Target, an HTH MarR-type domain-containing protein: MTASDDLLRLENQLCFALVTAARNVVALYRPILEPLGLTHPQYLVMLALWERSPRTLNDLAIDLAMEPATASPLVKRLETEGLVVRQRSSEDERRLEITLTPAGTALRDRAVDVPHQVMAAVGMGVDEIAALRDGLGPFAGRRPDLG

Starting minibinder, 80 residues: GLSPETVELVDRIAESAFALFLDENGNLKSTKDADFEWFFDNAVMFADPLLYSLGVEGDSEAQEYFQSLLEKFREERLAQ

Folding the sequences together gives this model.
């Protein structure tokens, strides 16, 4: 087998590794997030809002590397669950902002264990996860700059 | 409005996605709302970069149409 043949093997392809890893990691979150009543994409929305709230849908979508139409049903479902509300901005009534409810704010206290449960499930510590995440930096975001 | 080519593309993506939620007999693998919510949220999130890479980027109408197809497929199967 030549070096060129090795480069064409499926198991050596970065794209395959990333797709399969993402699928498996999301699946691993399900038993961890179900007690909180969250899907994985809803958890990502809540993480963003716990970090900074209030926010517009567009600002939220940018941080999550999503189109606004992708984030919209996630926010709407979280609102139906009583975790967020969409309100007009006090500074600009033309802007709709997404704000945590008291229940949404309190959910953060229950979510503090999620990262520890994920680390235990994957068998990686904080430093190992950080190193892996840093290595993915060139590919991160909605339109990576690979130059 | 969506072009006919975009509608056909979104139809095929939605059919492929929803087939993953069906068993070999074409019945829903689960009728529980929580299982569909998990499936729906993930299907919508992963369809975003696919639509983007196929040149349908930034089109909220296409994504909303995709979402409506997933809900419609579920509703039709629950009626069976």

The site on the target was mostly helical. It included a largely nonpolar patch around Val26 and Tyr29, a stretch from Thr39 to Leu44, and a loop carrying Met66 and Glu67 that led into the helix bearing Thr70, Leu74 and Arg77. The binder met it mainly through helix 2, with some help from helix 3. All structures here, and all gains, losses and ties, were estimated by computation rather than measured. Each candidate carried one swap and was compared with its parent, the best design up to that point.

The aspartate 48 to serine candidate was dropped, as it was predicted to bind worse. On binder helix 2, Asp48 had hydrogen-bonded to the target's Glu67 backbone and Thr70 and formed a salt bridge with Arg142. The candidate could not be placed reliably, perhaps because short, neutral serine could not maintain that network.

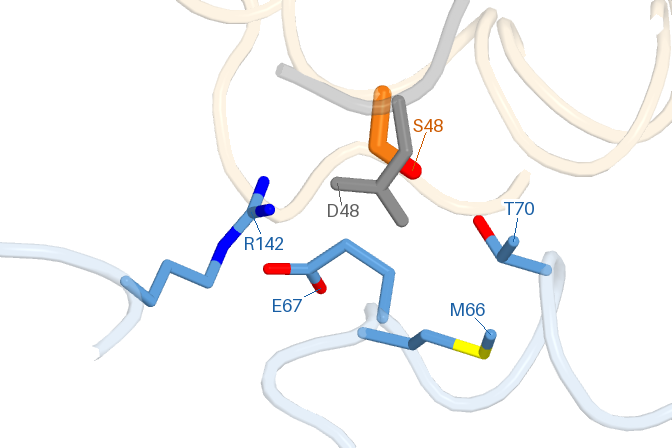
Aspartate 48 (gray) to serine (orange), overlaid on the parent's pose, with target Met66, Glu67, Thr70 and Arg142 in blue. In every panel, a dashed line is a polar contact in that particular model; the discussion ignores those that don't recur across predictions.

For aspartate 48 to leucine, predicted binding was lower, and no dependable pose emerged. Leucine branches like aspartate but its side chain cannot hydrogen-bond, which suggested that filling the space beside target Glu67 and Thr70 was not enough.

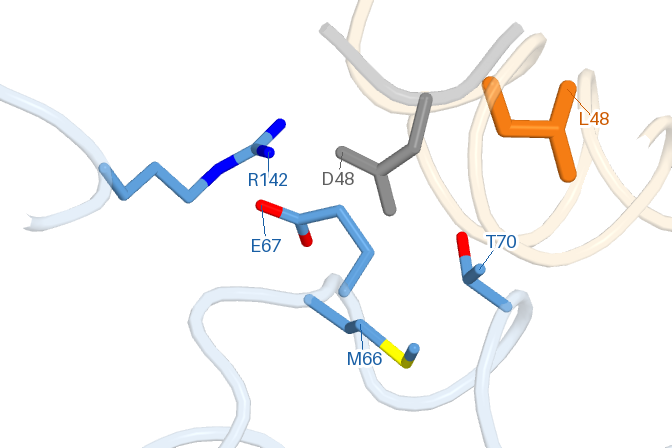
Aspartate 48 to leucine, overlaid on the parent's pose, with target Glu67, Thr70 and Arg142.

Swapping aspartate 41 to tyrosine cost predicted affinity. Asp41, also on helix 2, had hydrogen-bonded to target Thr39 and Gln42, rested against Pro41 and Leu74, and paired with Arg77. The candidate's placement was uncertain, but a bulky neutral ring plausibly suited this partly polar niche poorly.

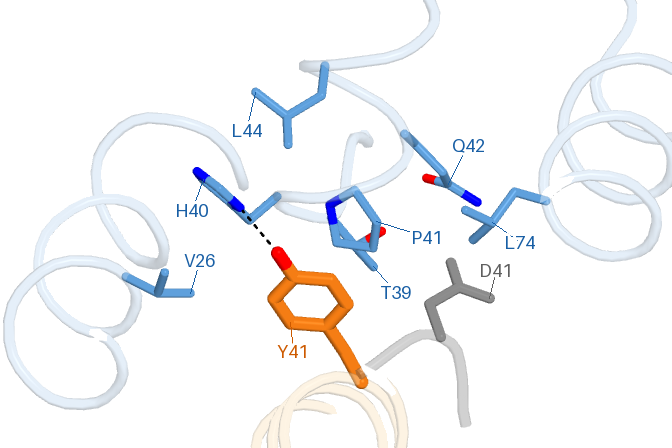
Aspartate 41 to tyrosine, with target Thr39, Pro41, Gln42 and Leu74.

The aspartate 41 to glutamate candidate was about equal to the parent in modelled binding, and the parent stayed. The longer acid kept the hydrogen bonds to target Thr39 and Gln42 and the packing against Pro41 and Leu74, but gave up the Arg77 salt bridge. That bridge seemed dispensable here, although packing also shifted elsewhere.

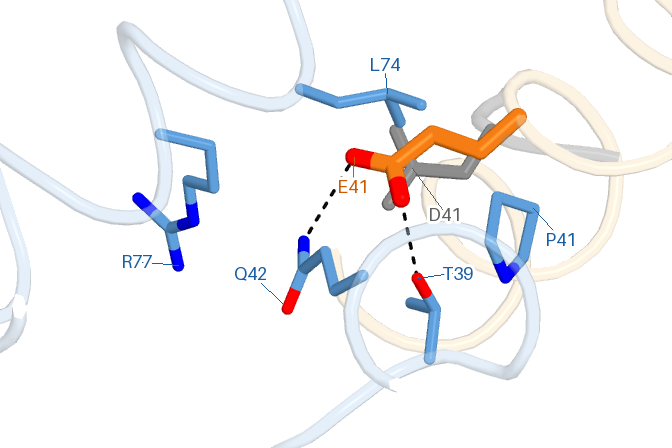
Aspartate 41 to glutamate, with target Thr39, Gln42, Leu74 and Arg77.

Valine 44 to alanine was flagged in the predictions as probably looser than the parent. Val44, on helix 2, had leaned on target Thr70. Removing two methyl groups may have left a gap there, though the complex was too uncertain to confirm it.

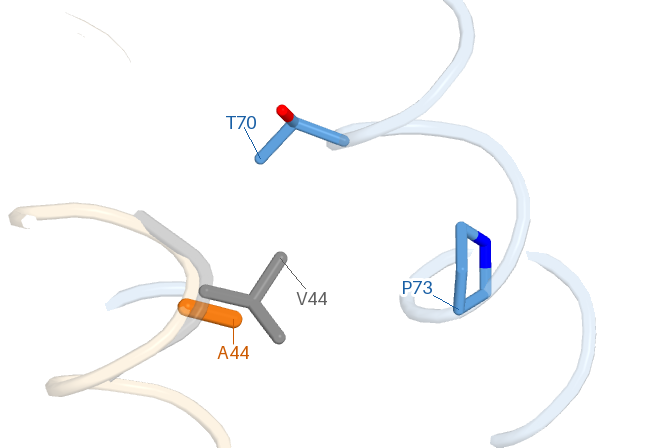
Valine 44 to alanine, with target Thr70 and Pro73.

The aspartate 48 to tryptophan candidate was set aside, with worse computed binding. It had no well-defined pose. The large indole presumably could not stand in for a carboxylate between the target's Glu67 backbone, Thr70 and Arg142.

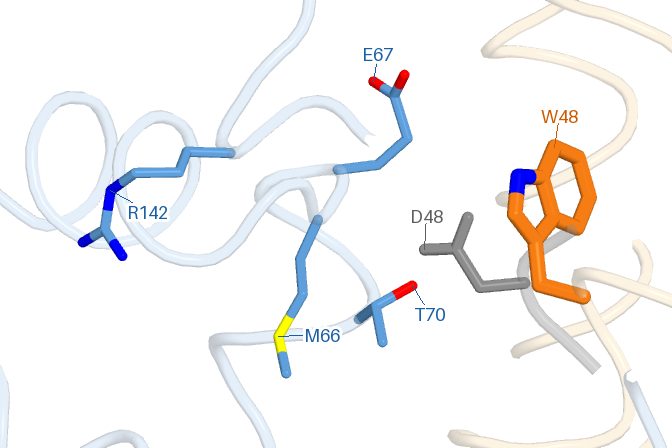
Aspartate 48 to tryptophan, with target Met66, Glu67, Thr70 and Arg142.

With glutamate 37 to serine, expected binding was lower. Glu37, on helix 2, had lain against target Thr39 and Arg77 and formed a salt bridge with the latter, while sitting near the like-charged Glu81. Serine probably surrendered those favorable contacts along with the repulsion, but no trustworthy pose was available to check.

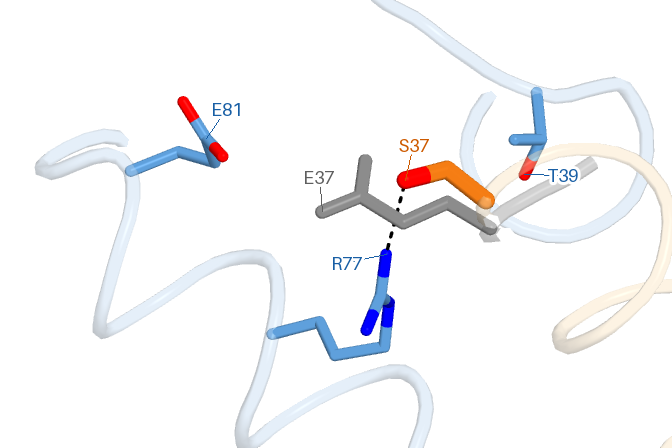
Glutamate 37 to serine, with target Thr39, Arg77 and Glu81.

As a result of aspartate 41 to alanine, predicted affinity fell, and the binder's position became unclear. A methyl group could not supply the hydrogen bonds that both acids had made to target Thr39 and Gln42, a likely part of the loss.

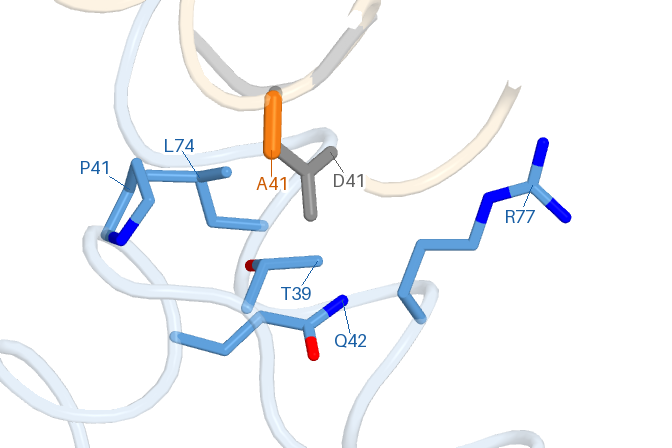
Aspartate 41 to alanine, with target Thr39, Gln42 and Arg77.

The phenylalanine 46 to glutamate candidate was predicted to be a far stronger binder and became the parent. Phe46, on helix 2, had touched target Val26, whereas Glu46 made no persistent contact with the target. Elsewhere, binder Asp48 gained packing against target Met66, and binder Tyr52 against target Glu67. These modest changes did not explain so large a gain; removing the ring may have let the helix seat better.

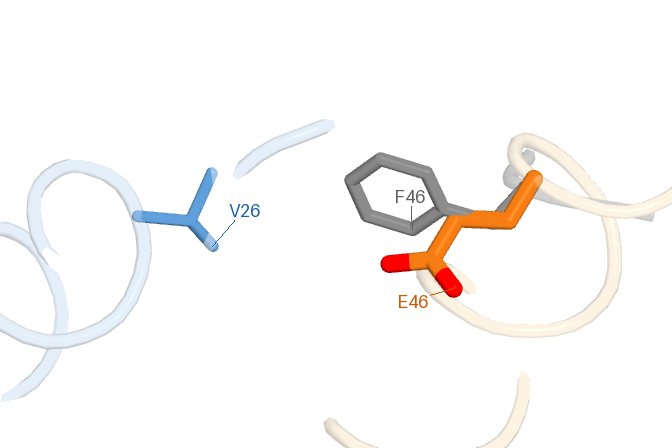
Phenylalanine 46 to glutamate, with target Val26.

Aspartate 48 to proline was flagged as probably far looser in modelled binding than the new parent. There, Asp48 had contacted target Met66 and still hydrogen-bonded to the Glu67 backbone and Thr70. Proline could not make those bonds and may also have distorted helix 2; no reliable arrangement was found.

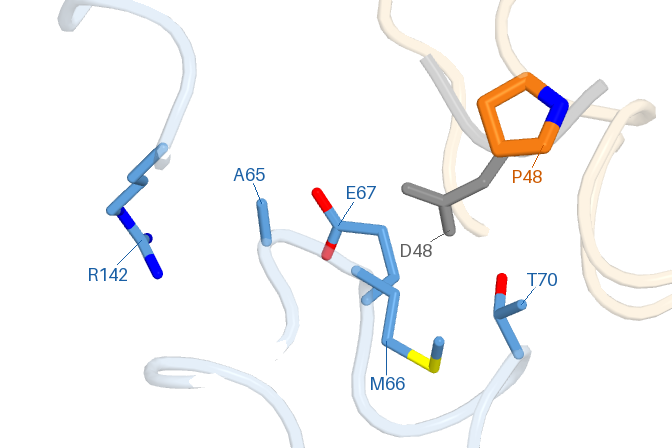
Aspartate 48 to proline, with target Met66, Glu67 and Thr70.

The methionine 45 to glycine candidate was expected to bind worse and was dropped. Met45 had reached from helix 2 to target Pro41, Leu44 and Met66. Glycine only grazed target Thr70, and binder Asp41 lost its hydrogen bond to target Gln42. The likely cost was lost hydrophobic packing, perhaps compounded by a more flexible helix.

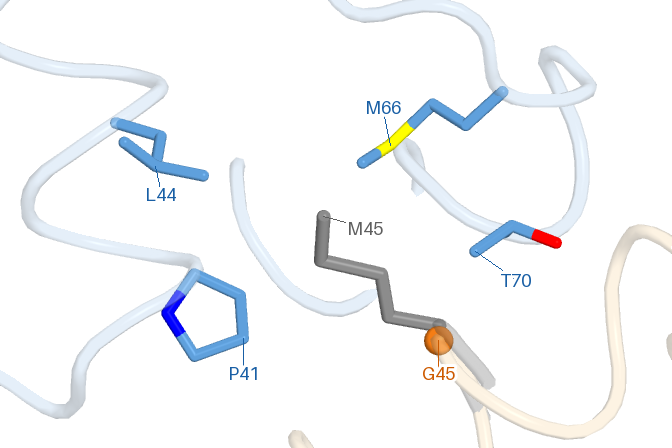
Methionine 45 to glycine, with target Pro41, Leu44, Met66 and Thr70.

For glutamate 37 to phenylalanine, predicted binding was higher, and the swap was carried forward alongside Glu46. The ring still lay against target Arg77, although the salt bridge and Thr39 contact disappeared, as did the hydrogen bonds from binder positions 37 and 41 to target Gln42. Like serine, phenylalanine removed the negative charge near target Glu81, but it also offered the arginine a broad face, which may have made the difference.

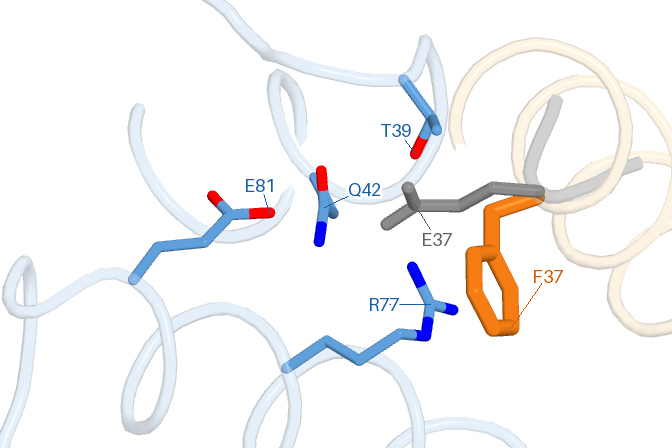
Glutamate 37 to phenylalanine, with target Thr39, Gln42, Arg77 and Glu81.

Changing phenylalanine 37 to tyrosine reduced computed affinity. Both rings rested on target Arg77. Farther away, binder Gln63 traded its contact with target Glu67 for a hydrogen bond to Thr70, and binder Ser60 lost touch with target Ala69. The contacts gave no clear reason why the added hydroxyl hurt.

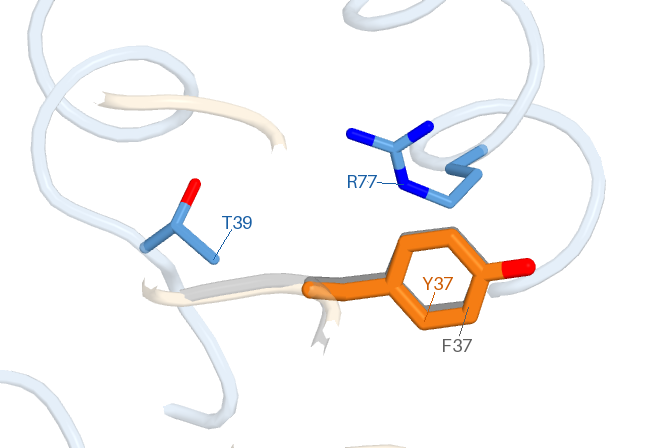
Phenylalanine 37 to tyrosine, with target Thr39 and Arg77.

The aspartate 41 to serine candidate was modelled as a weaker binder than the parent. Serine kept the hydrogen bond to target Thr39 but lost Leu74 and Arg77. Among other shifts, binder Trp38 lost contact with target Tyr29 and His40, and binder Asp48 with target Arg142, while binder Asp33 picked up a salt bridge to target Arg77. The Thr39 bond alone was apparently insufficient without an acid's reach or charge.

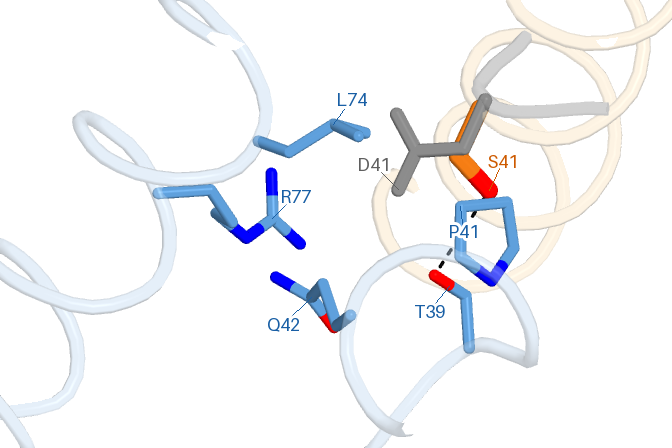
Aspartate 41 to serine, with target Thr39, Pro41, Leu74 and Arg77.

The prediction for aspartate 48 to histidine marked it as probably much looser than the parent. Asp48 had linked the target's Glu67 backbone, Thr70 and Arg142, and the candidate lacked a convincing pose. Histidine can hydrogen-bond, so polarity alone seemed no substitute for a compact carboxylate.

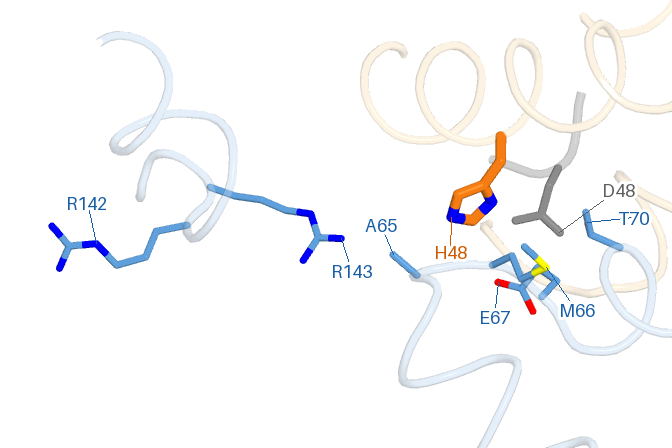
Aspartate 48 to histidine, with target Met66, Glu67, Thr70 and Arg142.

The aspartate 59 to leucine candidate was a keeper, predicted to bind better, and became the parent. On helix 3, Asp59 had made no lasting target contact, whereas leucine packed against target Glu67. Binder Asn42 also gained contact with target Pro41, and binder Tyr52 with target Arg142, while binder Ser60 left target Ala69. Leucine plausibly covered the glutamate's nonpolar stem, where another acid would have been repelled.

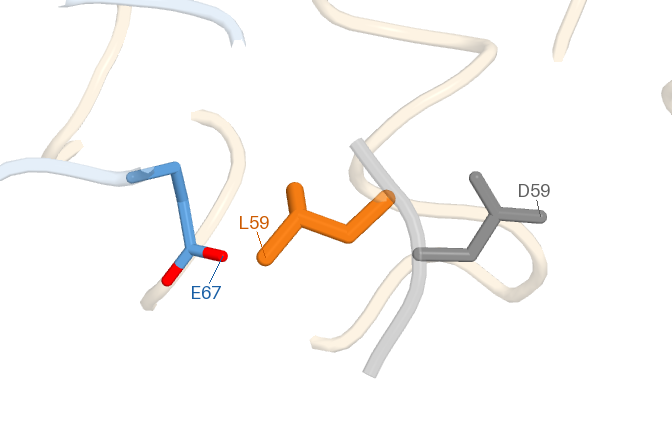
Aspartate 59 to leucine, with the earlier binder overlaid on the new pose beside target Glu67.

As a result of valine 44 to arginine, predicted affinity fell sharply. In place of valine's packing on target Thr70, arginine hydrogen-bonded to that residue's backbone and touched Pro73. Binder Asn42, Met45 and Asp48 lost contacts with target Pro41, Leu44 and Met66, respectively, suggesting that the long side chain disturbed the seating of helix 2.

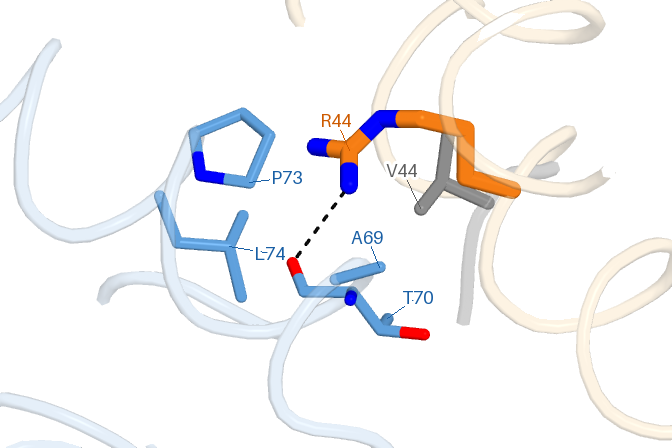
Valine 44 to arginine, with target Ala69, Thr70, Pro73 and Leu74.

The best design combined phenylalanine 46 to glutamate, glutamate 37 to phenylalanine and aspartate 59 to leucine. It was predicted to bind far better than the start, with a confidently modelled interface.

Final sequence: GLSPETVELVDRIAESAFALFLDENGNLKSTKDADFFWFFDNAVMEADPLLYSLGVEGLSEAQEYFQSLLEKFREERLAQ

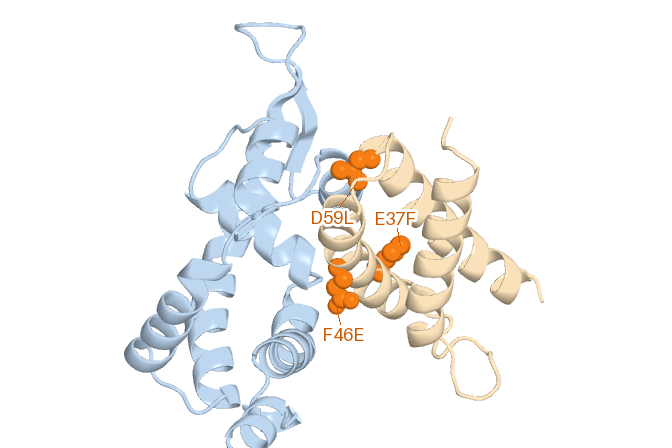
The final complex, with the target pale blue, the binder pale orange, and binder Phe37, Glu46 and Leu59 as orange spheres.

Overall, the predictions favored a binder whose helix 2 presented two acids among hydrophobic residues. Position 48 wanted aspartate, facing the target's Glu67 backbone, Thr70 and Arg142; every replacement tried fared worse. Position 41 wanted an acid reaching target Thr39 and Leu74, with glutamate tolerated. Around them, the preferred residues were phenylalanine at 37 against target Arg77, valine at 44 against target Thr70, and methionine at 45 over target Pro41, Leu44 and Met66. Glutamate was strongly preferred to phenylalanine at 46, and leucine did better than aspartate at 59, beside target Glu67. Binder Trp38 covered the target's Val26 and Tyr29 patch, and binder Asp35 paired with target Arg30, but neither was varied. The predictions argued against removing the acid at 41 or 48, putting very small residues at 37, 44 or 45, adding a hydroxyl to the ring at 37, or placing arginine at 44.